An arginine projecting from a helix marks the binding site on the target, a DUF4440 domain-containing protein. Other charged residues line the same helix, flanked by a largely nonpolar loop and an exposed strand. The binder is a 72-residue minibinder.

Target sequence: MTSTEALTVPSAIREADRAVRAVIDAVCAAWAANDADAFVEPYAPDATVLLPGTFRHDREELRTAMAAAFAGPLKGSRALNEVQSVRFPGEDTALVICTRSVVLAGEDEPREESHALDSWVLSASDGAWWVRGFHGCPAHQA

Starting binder sequence: GTRIYKVTDKQLPPGTTVTVEIDPTPNREEELKNLEYYGVDIEEDGKTAYIFFRDKNTGTITSFEAKLISIV

Structure prediction before any mutation:
Amino acid sequence: MTSTEALTVPSAIREADRAVRAVIDAVCAAWAANDADAFVEPYAPDATVLLPGTFRHDREELRTAMAAAFAGPLKGSRALNEVQSVRFPGEDTALVICTRSVVLAGEDEPREESHALDSWVLSASDGAWWVRGFHGCPAHQA
Amino acid sequence: GTRIYKVTDKQLPPGTTVTVEIDPTPNREEELKNLEYYGVDIEEDGKTAYIFFRDKNTGTITSFEAKLISIV
Repeated sequence: MTSTEALTVPSAIREADRAVRAVIDAVCAAWAANDADAFVEPYAPDATVLLPGTFRHDREELRTAMAAAFAGPLKGSRALNEVQSVRFPGEDTALVICTRSVVLAGEDEPREESHALDSWVLSASDGAWWVRGFHGCPAHQA
Repeated sequence: GTRIYKVTDKQLPPGTTVTVEIDPTPNREEELKNLEYYGVDIEEDGKTAYIFFRDKNTGTITSFEAKLISIV
């Protein structure tokens, strides 16, 4: 008979998990508000963002790009994000996998070509969790 | 498919069993093959849980959002 000892998630990991998921939620909410400043708030100043054919070198470059997008092609859009997993190789580092799709203004369903599987790297410093890196990858249709 | 887990947790009354369901993702079965149950965190709304696993080889902790099915 195997051990029946109950396991307990350390409070530090439980708190980190909730904080990391809250960062993802905040970025998603900022997209829905089309608010570029709020969108980049949880990013570290030197965070990098990689998308197909596009490299945003830091938070300010990302903010500028998102402001332009929310004034143009993404105006009135919202992202449908679902966190698939959060991994903690250590207590202060998180790797997050999300699915993402985008619903454009005036439409009821997400555009199929917007489907992506996103990878996020976050780390804790100064009492908060910060996005350090983001890589968006077009997803295979299931 | 979905995966159903029936688990215990020290932060719940003795004898309490939690049943949760996690939705599949691409390659979910492969993700789970080296993972062993590590714990559960139930949100105060009573609807959402997060199930934690520990990788048997690396020790990396992974969490998934889970649908809370029951607490018995």

All structures and binding effects here are computed estimates, not measurements.

In the starting design, that arginine, target R14, meets binder Q11 and D41. The binder's fifth strand pairs with the target strand through backbone hydrogen bonds from I61 and S63 to target F88 and V86. Each candidate mutates the reference, meaning the best binder so far, and is compared with it.

## Candidate 1: position 38

Relative to the starting design, Y to V at position 38 is predicted to improve binding. On the binder's third strand, tyrosine rests against target P10, whereas valine meets target L7 and V9. The smaller side chain may fit this nonpolar loop more closely. Target R14 also gains a salt bridge with binder D9, packing from Q11 and a hydrogen bond to the V40 backbone, although binder D41 and F52 lose target R18 and I13, respectively. This candidate becomes the reference.

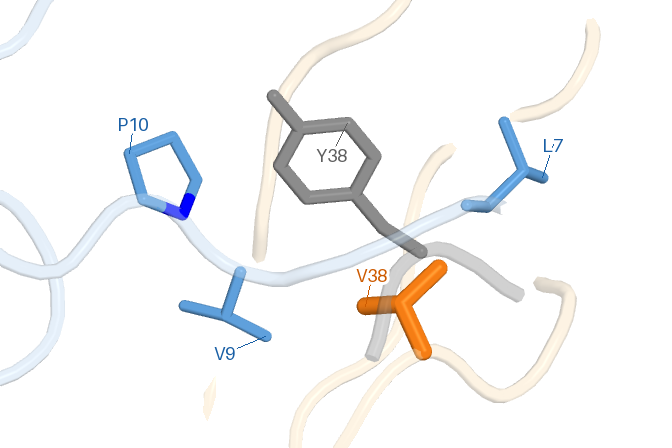
Y to V at position 38, with the old side chain gray, the new one orange and target L7, V9 and P10 blue. These views use one predicted model apiece and draw its polar contacts as dashes; the description keeps to bonds found in a majority of the models.

## Candidate 2: positions 52 and 65

If F to W at position 52 and E to K at position 65 are made, binding is expected to be poorer. F52, on the binder's fourth strand, touches target V9 and D17. Tryptophan also reaches target I13, R14 and F88, but the binder shifts and its D9 loses the bridge to R14. Binder residue 65 stays peripheral. The larger ring may displace the binder, though this pair does not separate the mutations. Neither is kept.

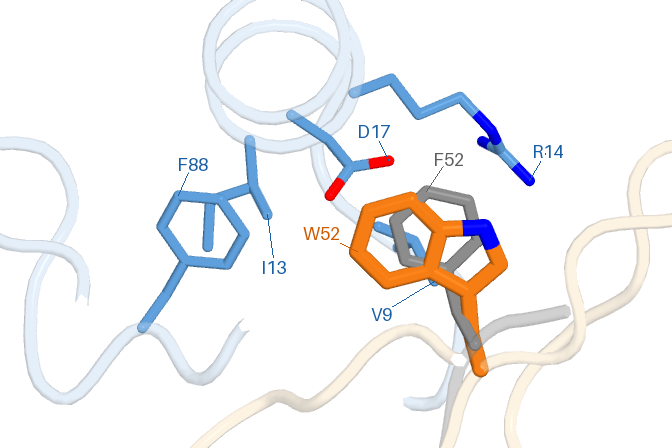
F to W at position 52, with target V9, I13, R14, D17 and F88.

## Candidate 3: position 60

T to L at position 60 is a predicted downgrade to binding. On the binder's fifth strand, threonine lies against target F88, while leucine touches P89 instead. Leaving the aromatic ring may cost more than is recovered elsewhere, including a restored bridge from binder D41 to target R18. Threonine stays.

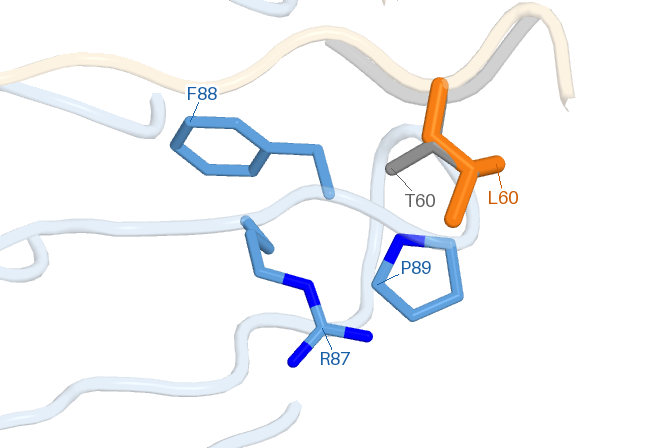
T to L at position 60, with target R87, F88 and P89.

## Candidate 4: position 52

When F to I at position 52 is assessed against the reference, its predicted binding is far worse. Isoleucine keeps the contact with target V9 but no longer reaches D17. A shorter, branched side chain apparently cannot replace the flat ring spanning the target's loop and helix, so phenylalanine is retained.

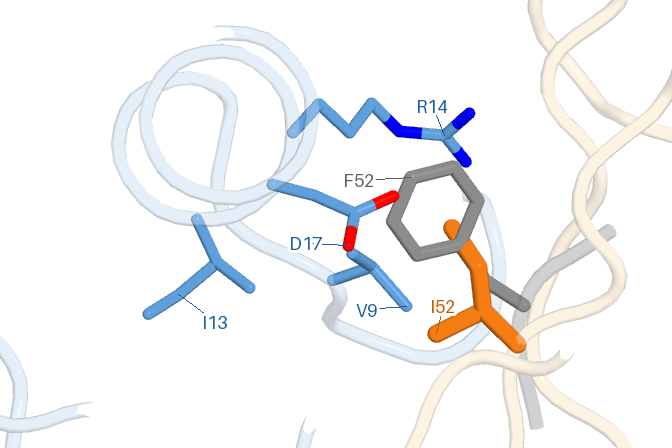
F to I at position 52, with target V9, I13, R14 and D17.

## Candidate 5: position 40

V to E at position 40 seems to hurt predicted binding severely. This third-strand residue still hydrogen bonds to target R14 through its backbone, but neighboring binder D41 loses both its packing and its salt bridge with R14, pairing with target R18 instead. An extra acid may disturb the existing charge pairing, even beside an arginine-rich helix. The reference stands.

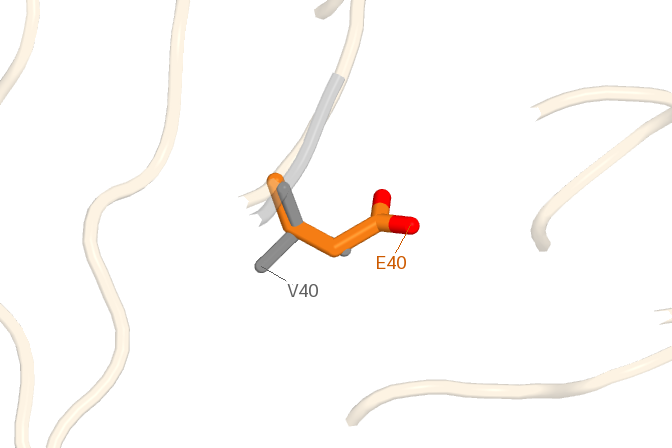
V to E at position 40, with no target residue near enough to draw.

## Candidate 6: position 9

Against the target, D to Q at position 9 is predicted to perform worse than the reference. The aspartate, in a binder loop, forms a salt bridge with target R14, while neutral glutamine finds no lasting partner. Binder Q11 and V40 also lose contacts with R14, suggesting that the charge helps hold the arginine in place. Aspartate stays.

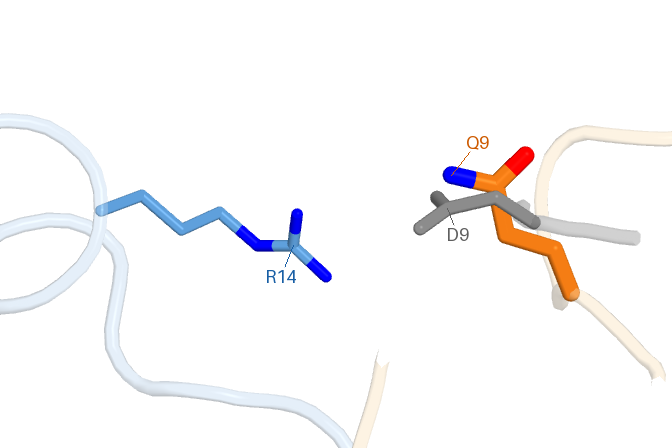
D to Q at position 9, with target R14.

## Candidate 7: positions 31 and 43

Relative to the reference, E to Q at position 31 with E to Q at position 43 is predicted to bind about the same. Binder E31, on the helix, only grazes target S85, and binder E43, in a loop, bridges to target R18. Neither glutamine holds a contact. Binder D41 picks up R18, which may offset the loss. The pair is not carried forward.

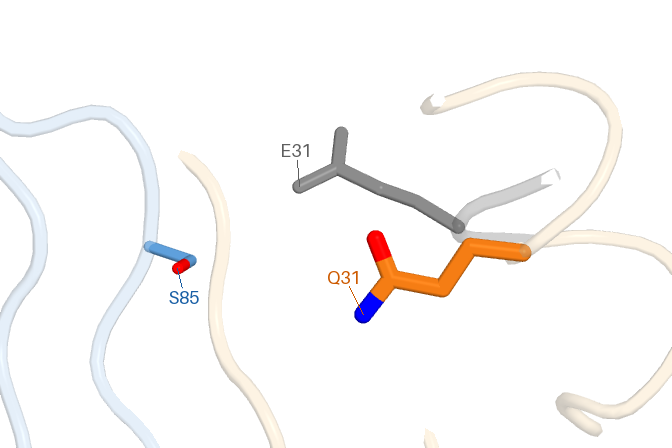
E to Q at position 31, with target S85.

## Candidate 8: positions 52 and 61

With F to K at position 52 and I to V at position 61, binding is expected to be much poorer. In the reference, binder F52 covers target V9 and D17, while binder I61 touches target I13 and pairs with the F88 backbone. The candidate cannot be placed reliably on the target, so its contacts are unknown. Adding a charge and trimming a side chain could both weaken this nonpolar packing. Both are discarded.

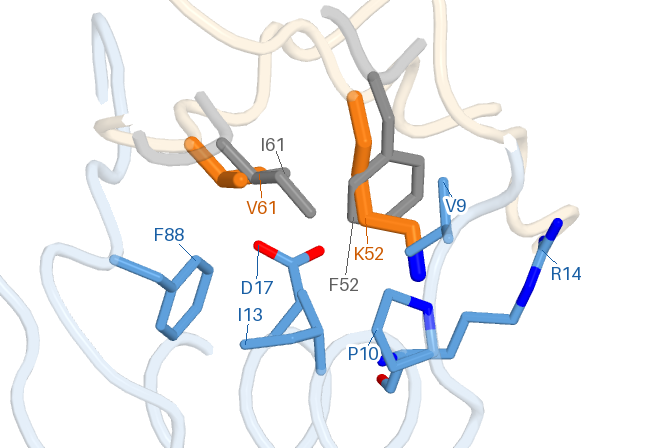
F to K at position 52 and I to V at position 61, overlaid on the reference pose with target V9, P10, I13, R14, D17 and F88.

## Candidate 9: positions 11 and 60

Q to L at position 11 with T to D at position 60 amounts to a neutral change in predicted binding. In the binder loop, leucine lies against target R14 as glutamine does. Binder D60 keeps target F88, adds P89 and forms a salt bridge with R87. The added contacts bring no evident net benefit, although opposing effects could cancel. The reference is unchanged.

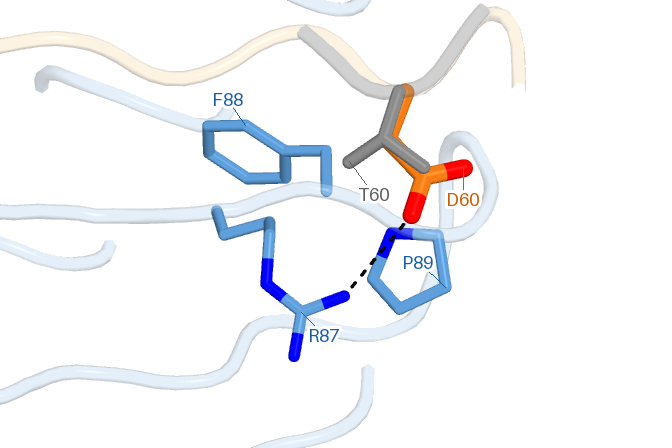
T to D at position 60, with target R87, F88 and P89.

## Candidate 10: positions 40 and 64

V to T at position 40 and F to W at position 64 are assessed together, and modelled binding is worse. Binder residue 40 keeps its backbone bond to target R14, and residue 64, on the fifth strand, still rests on target S85. Binder Q11 loses R14, while D41 gains target R18. These contacts do not clearly explain the decline, and neither mutation is kept.

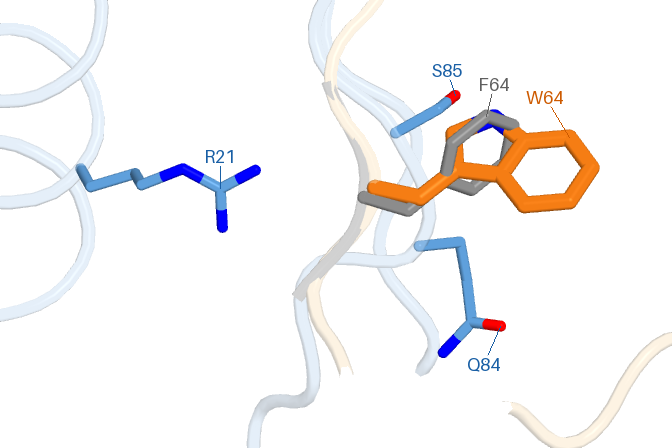
F to W at position 64, with target R21, Q84 and S85.

## Candidate 11: positions 24 and 62

P to G at position 24 with T to V at position 62 seems to help predicted binding. Binder residue 24 sits in a loop and has no stable target contact in either form. On the fifth strand, valine lies against target R87 just as threonine does. Salt bridges appear from binder E31 to target R87 and from binder D41 to target R18. A more flexible loop or a less polar strand surface could be responsible. This candidate becomes the reference.

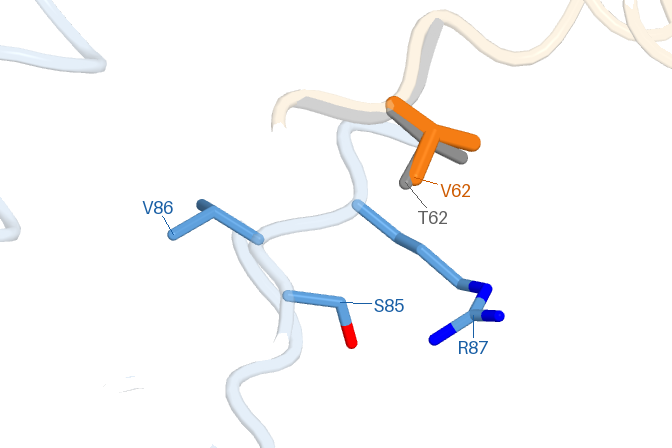
T to V at position 62, with target S85, V86 and R87.

## Candidate 12: position 62

V to T at position 62 is predicted to perform on par with the reference. Both similarly shaped side chains contact target R87, although binder E31 loses its bridge to that arginine. Because this reversal leaves binder G24 in place, it suggests that glycine supplies much of the preceding gain, perhaps by letting the loop relax. The reference keeps V62.

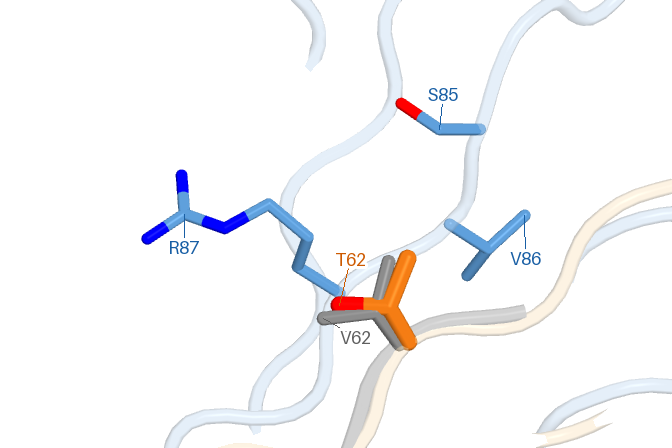
V to T at position 62, with target S85, V86 and R87.

## Candidate 13: positions 28 and 52

Relative to the reference, R to E at position 28 with F to M at position 52 is predicted to bind far worse. On the binder helix, glutamate loses the hydrogen bond that arginine donates to the target Q84 backbone. Methionine preserves contact with target V9 and D17 but lacks a rigid ring. Binder E31 and D41 lose their bridges to target R87 and R18, and D41 sits near the like-charged target D17. Either mutation could be responsible, and both are dropped.

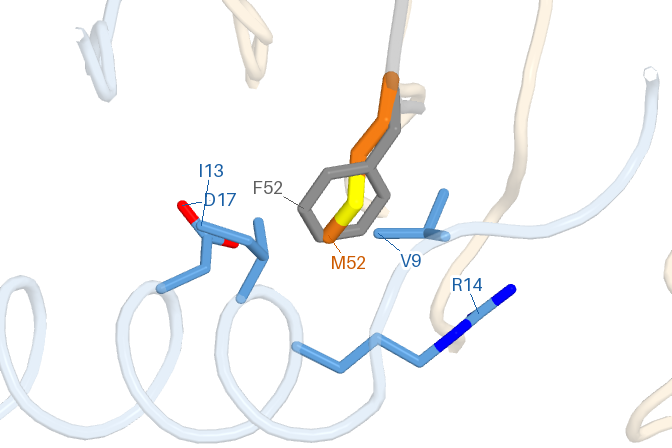
F to M at position 52, with target V9, I13, R14 and D17.

## Candidate 14: position 65

If E to K at position 65 is made alone, binding is expected to be comparable. This fifth-strand residue only brushes target R21, and lysine adds a similarly faint contact with target E82. The tolerated charge reversal points to tryptophan as the likely liability in candidate 2, although the reference has since changed. Glutamate stays.

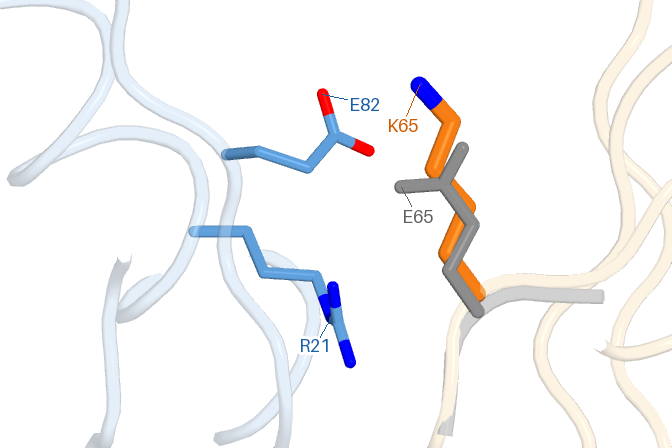
E to K at position 65, with target R21 and E82.

## Candidate 15: position 41

D to Y at position 41 is a large predicted downgrade. From the binder's third strand, aspartate bridges to both target R14 and R18. Tyrosine still touches R14 but offers no negative charge, and binder Q11 and V40 lose their hold on that arginine. As in candidate 5, losing the bridge from position 41 to R14 accompanies a steep decline despite new contacts elsewhere. The mutation is discarded.

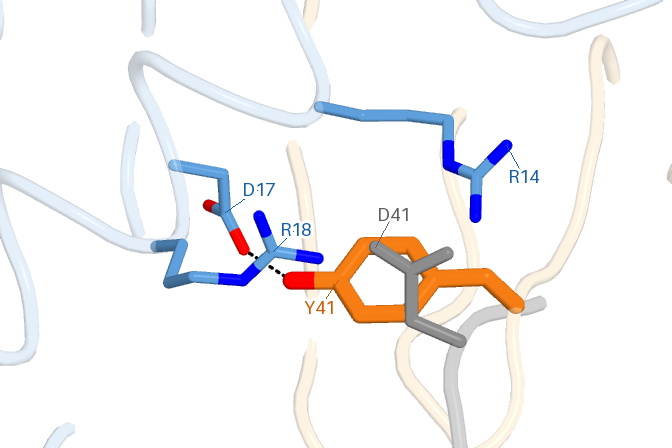
D to Y at position 41, with target R14, D17 and R18.

## Candidate 16: position 31

E to L at position 31 is expected to perform worse than the reference. The binder helix loses its salt bridge to target R87, and leucine makes no lasting contact. The bridge alone is an incomplete explanation, since candidate 12 loses it without evident cost and candidate 7 tolerates glutamine here. A nonpolar side chain may simply suit this position poorly. Glutamate is retained.

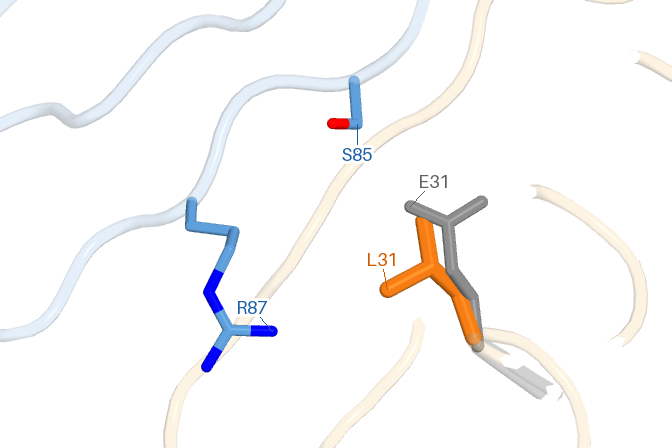
E to L at position 31, with target S85 and R87.

## The final design

Candidate 11 is the best overall and is predicted to bind far better than the start. It carries P to G at position 24, Y to V at position 38 and T to V at position 62.

Final binder sequence: GTRIYKVTDKQLPPGTTVTVEIDGTPNREEELKNLEYVGVDIEEDGKTAYIFFRDKNTGTIVSFEAKLISIV

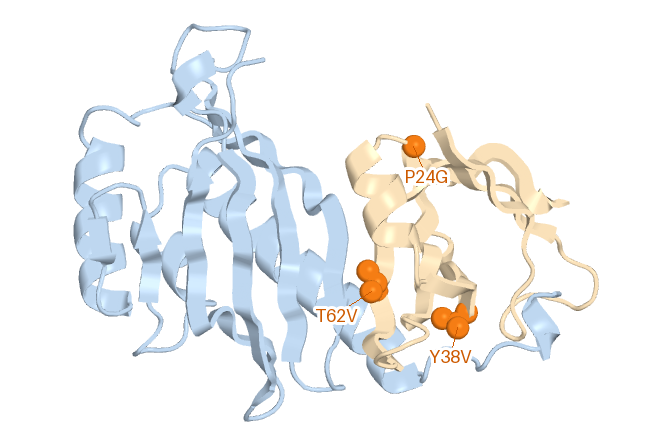
The final complex, with the target pale blue, the binder pale orange and side chains that differ from the start as orange spheres.

## What the target wants

The predictions favor a binder that surrounds target R14, using aspartates at positions 9 and 41, the backbone at 40 and a packing side chain at 11. They also favor compact valine at binder position 38 against target L7 and V9, and phenylalanine at 52 across target V9 and D17.

In the confidently modelled final interface, binder I61 and S63 pair with the target strand, and S63 also hydrogen bonds to target D17 and R21. Binder R28, Y50 and F64 meet target Q84, R21 and S85, respectively. Glycine appears useful at binder position 24, while 62 accepts valine or threonine and 65 accepts either charge.

The predictions disfavor removing the binder's charges at 9 or 41, adding an acid at 40, or placing leucine at 31 or 60. Every candidate that replaces binder F52 is also predicted to bind worse.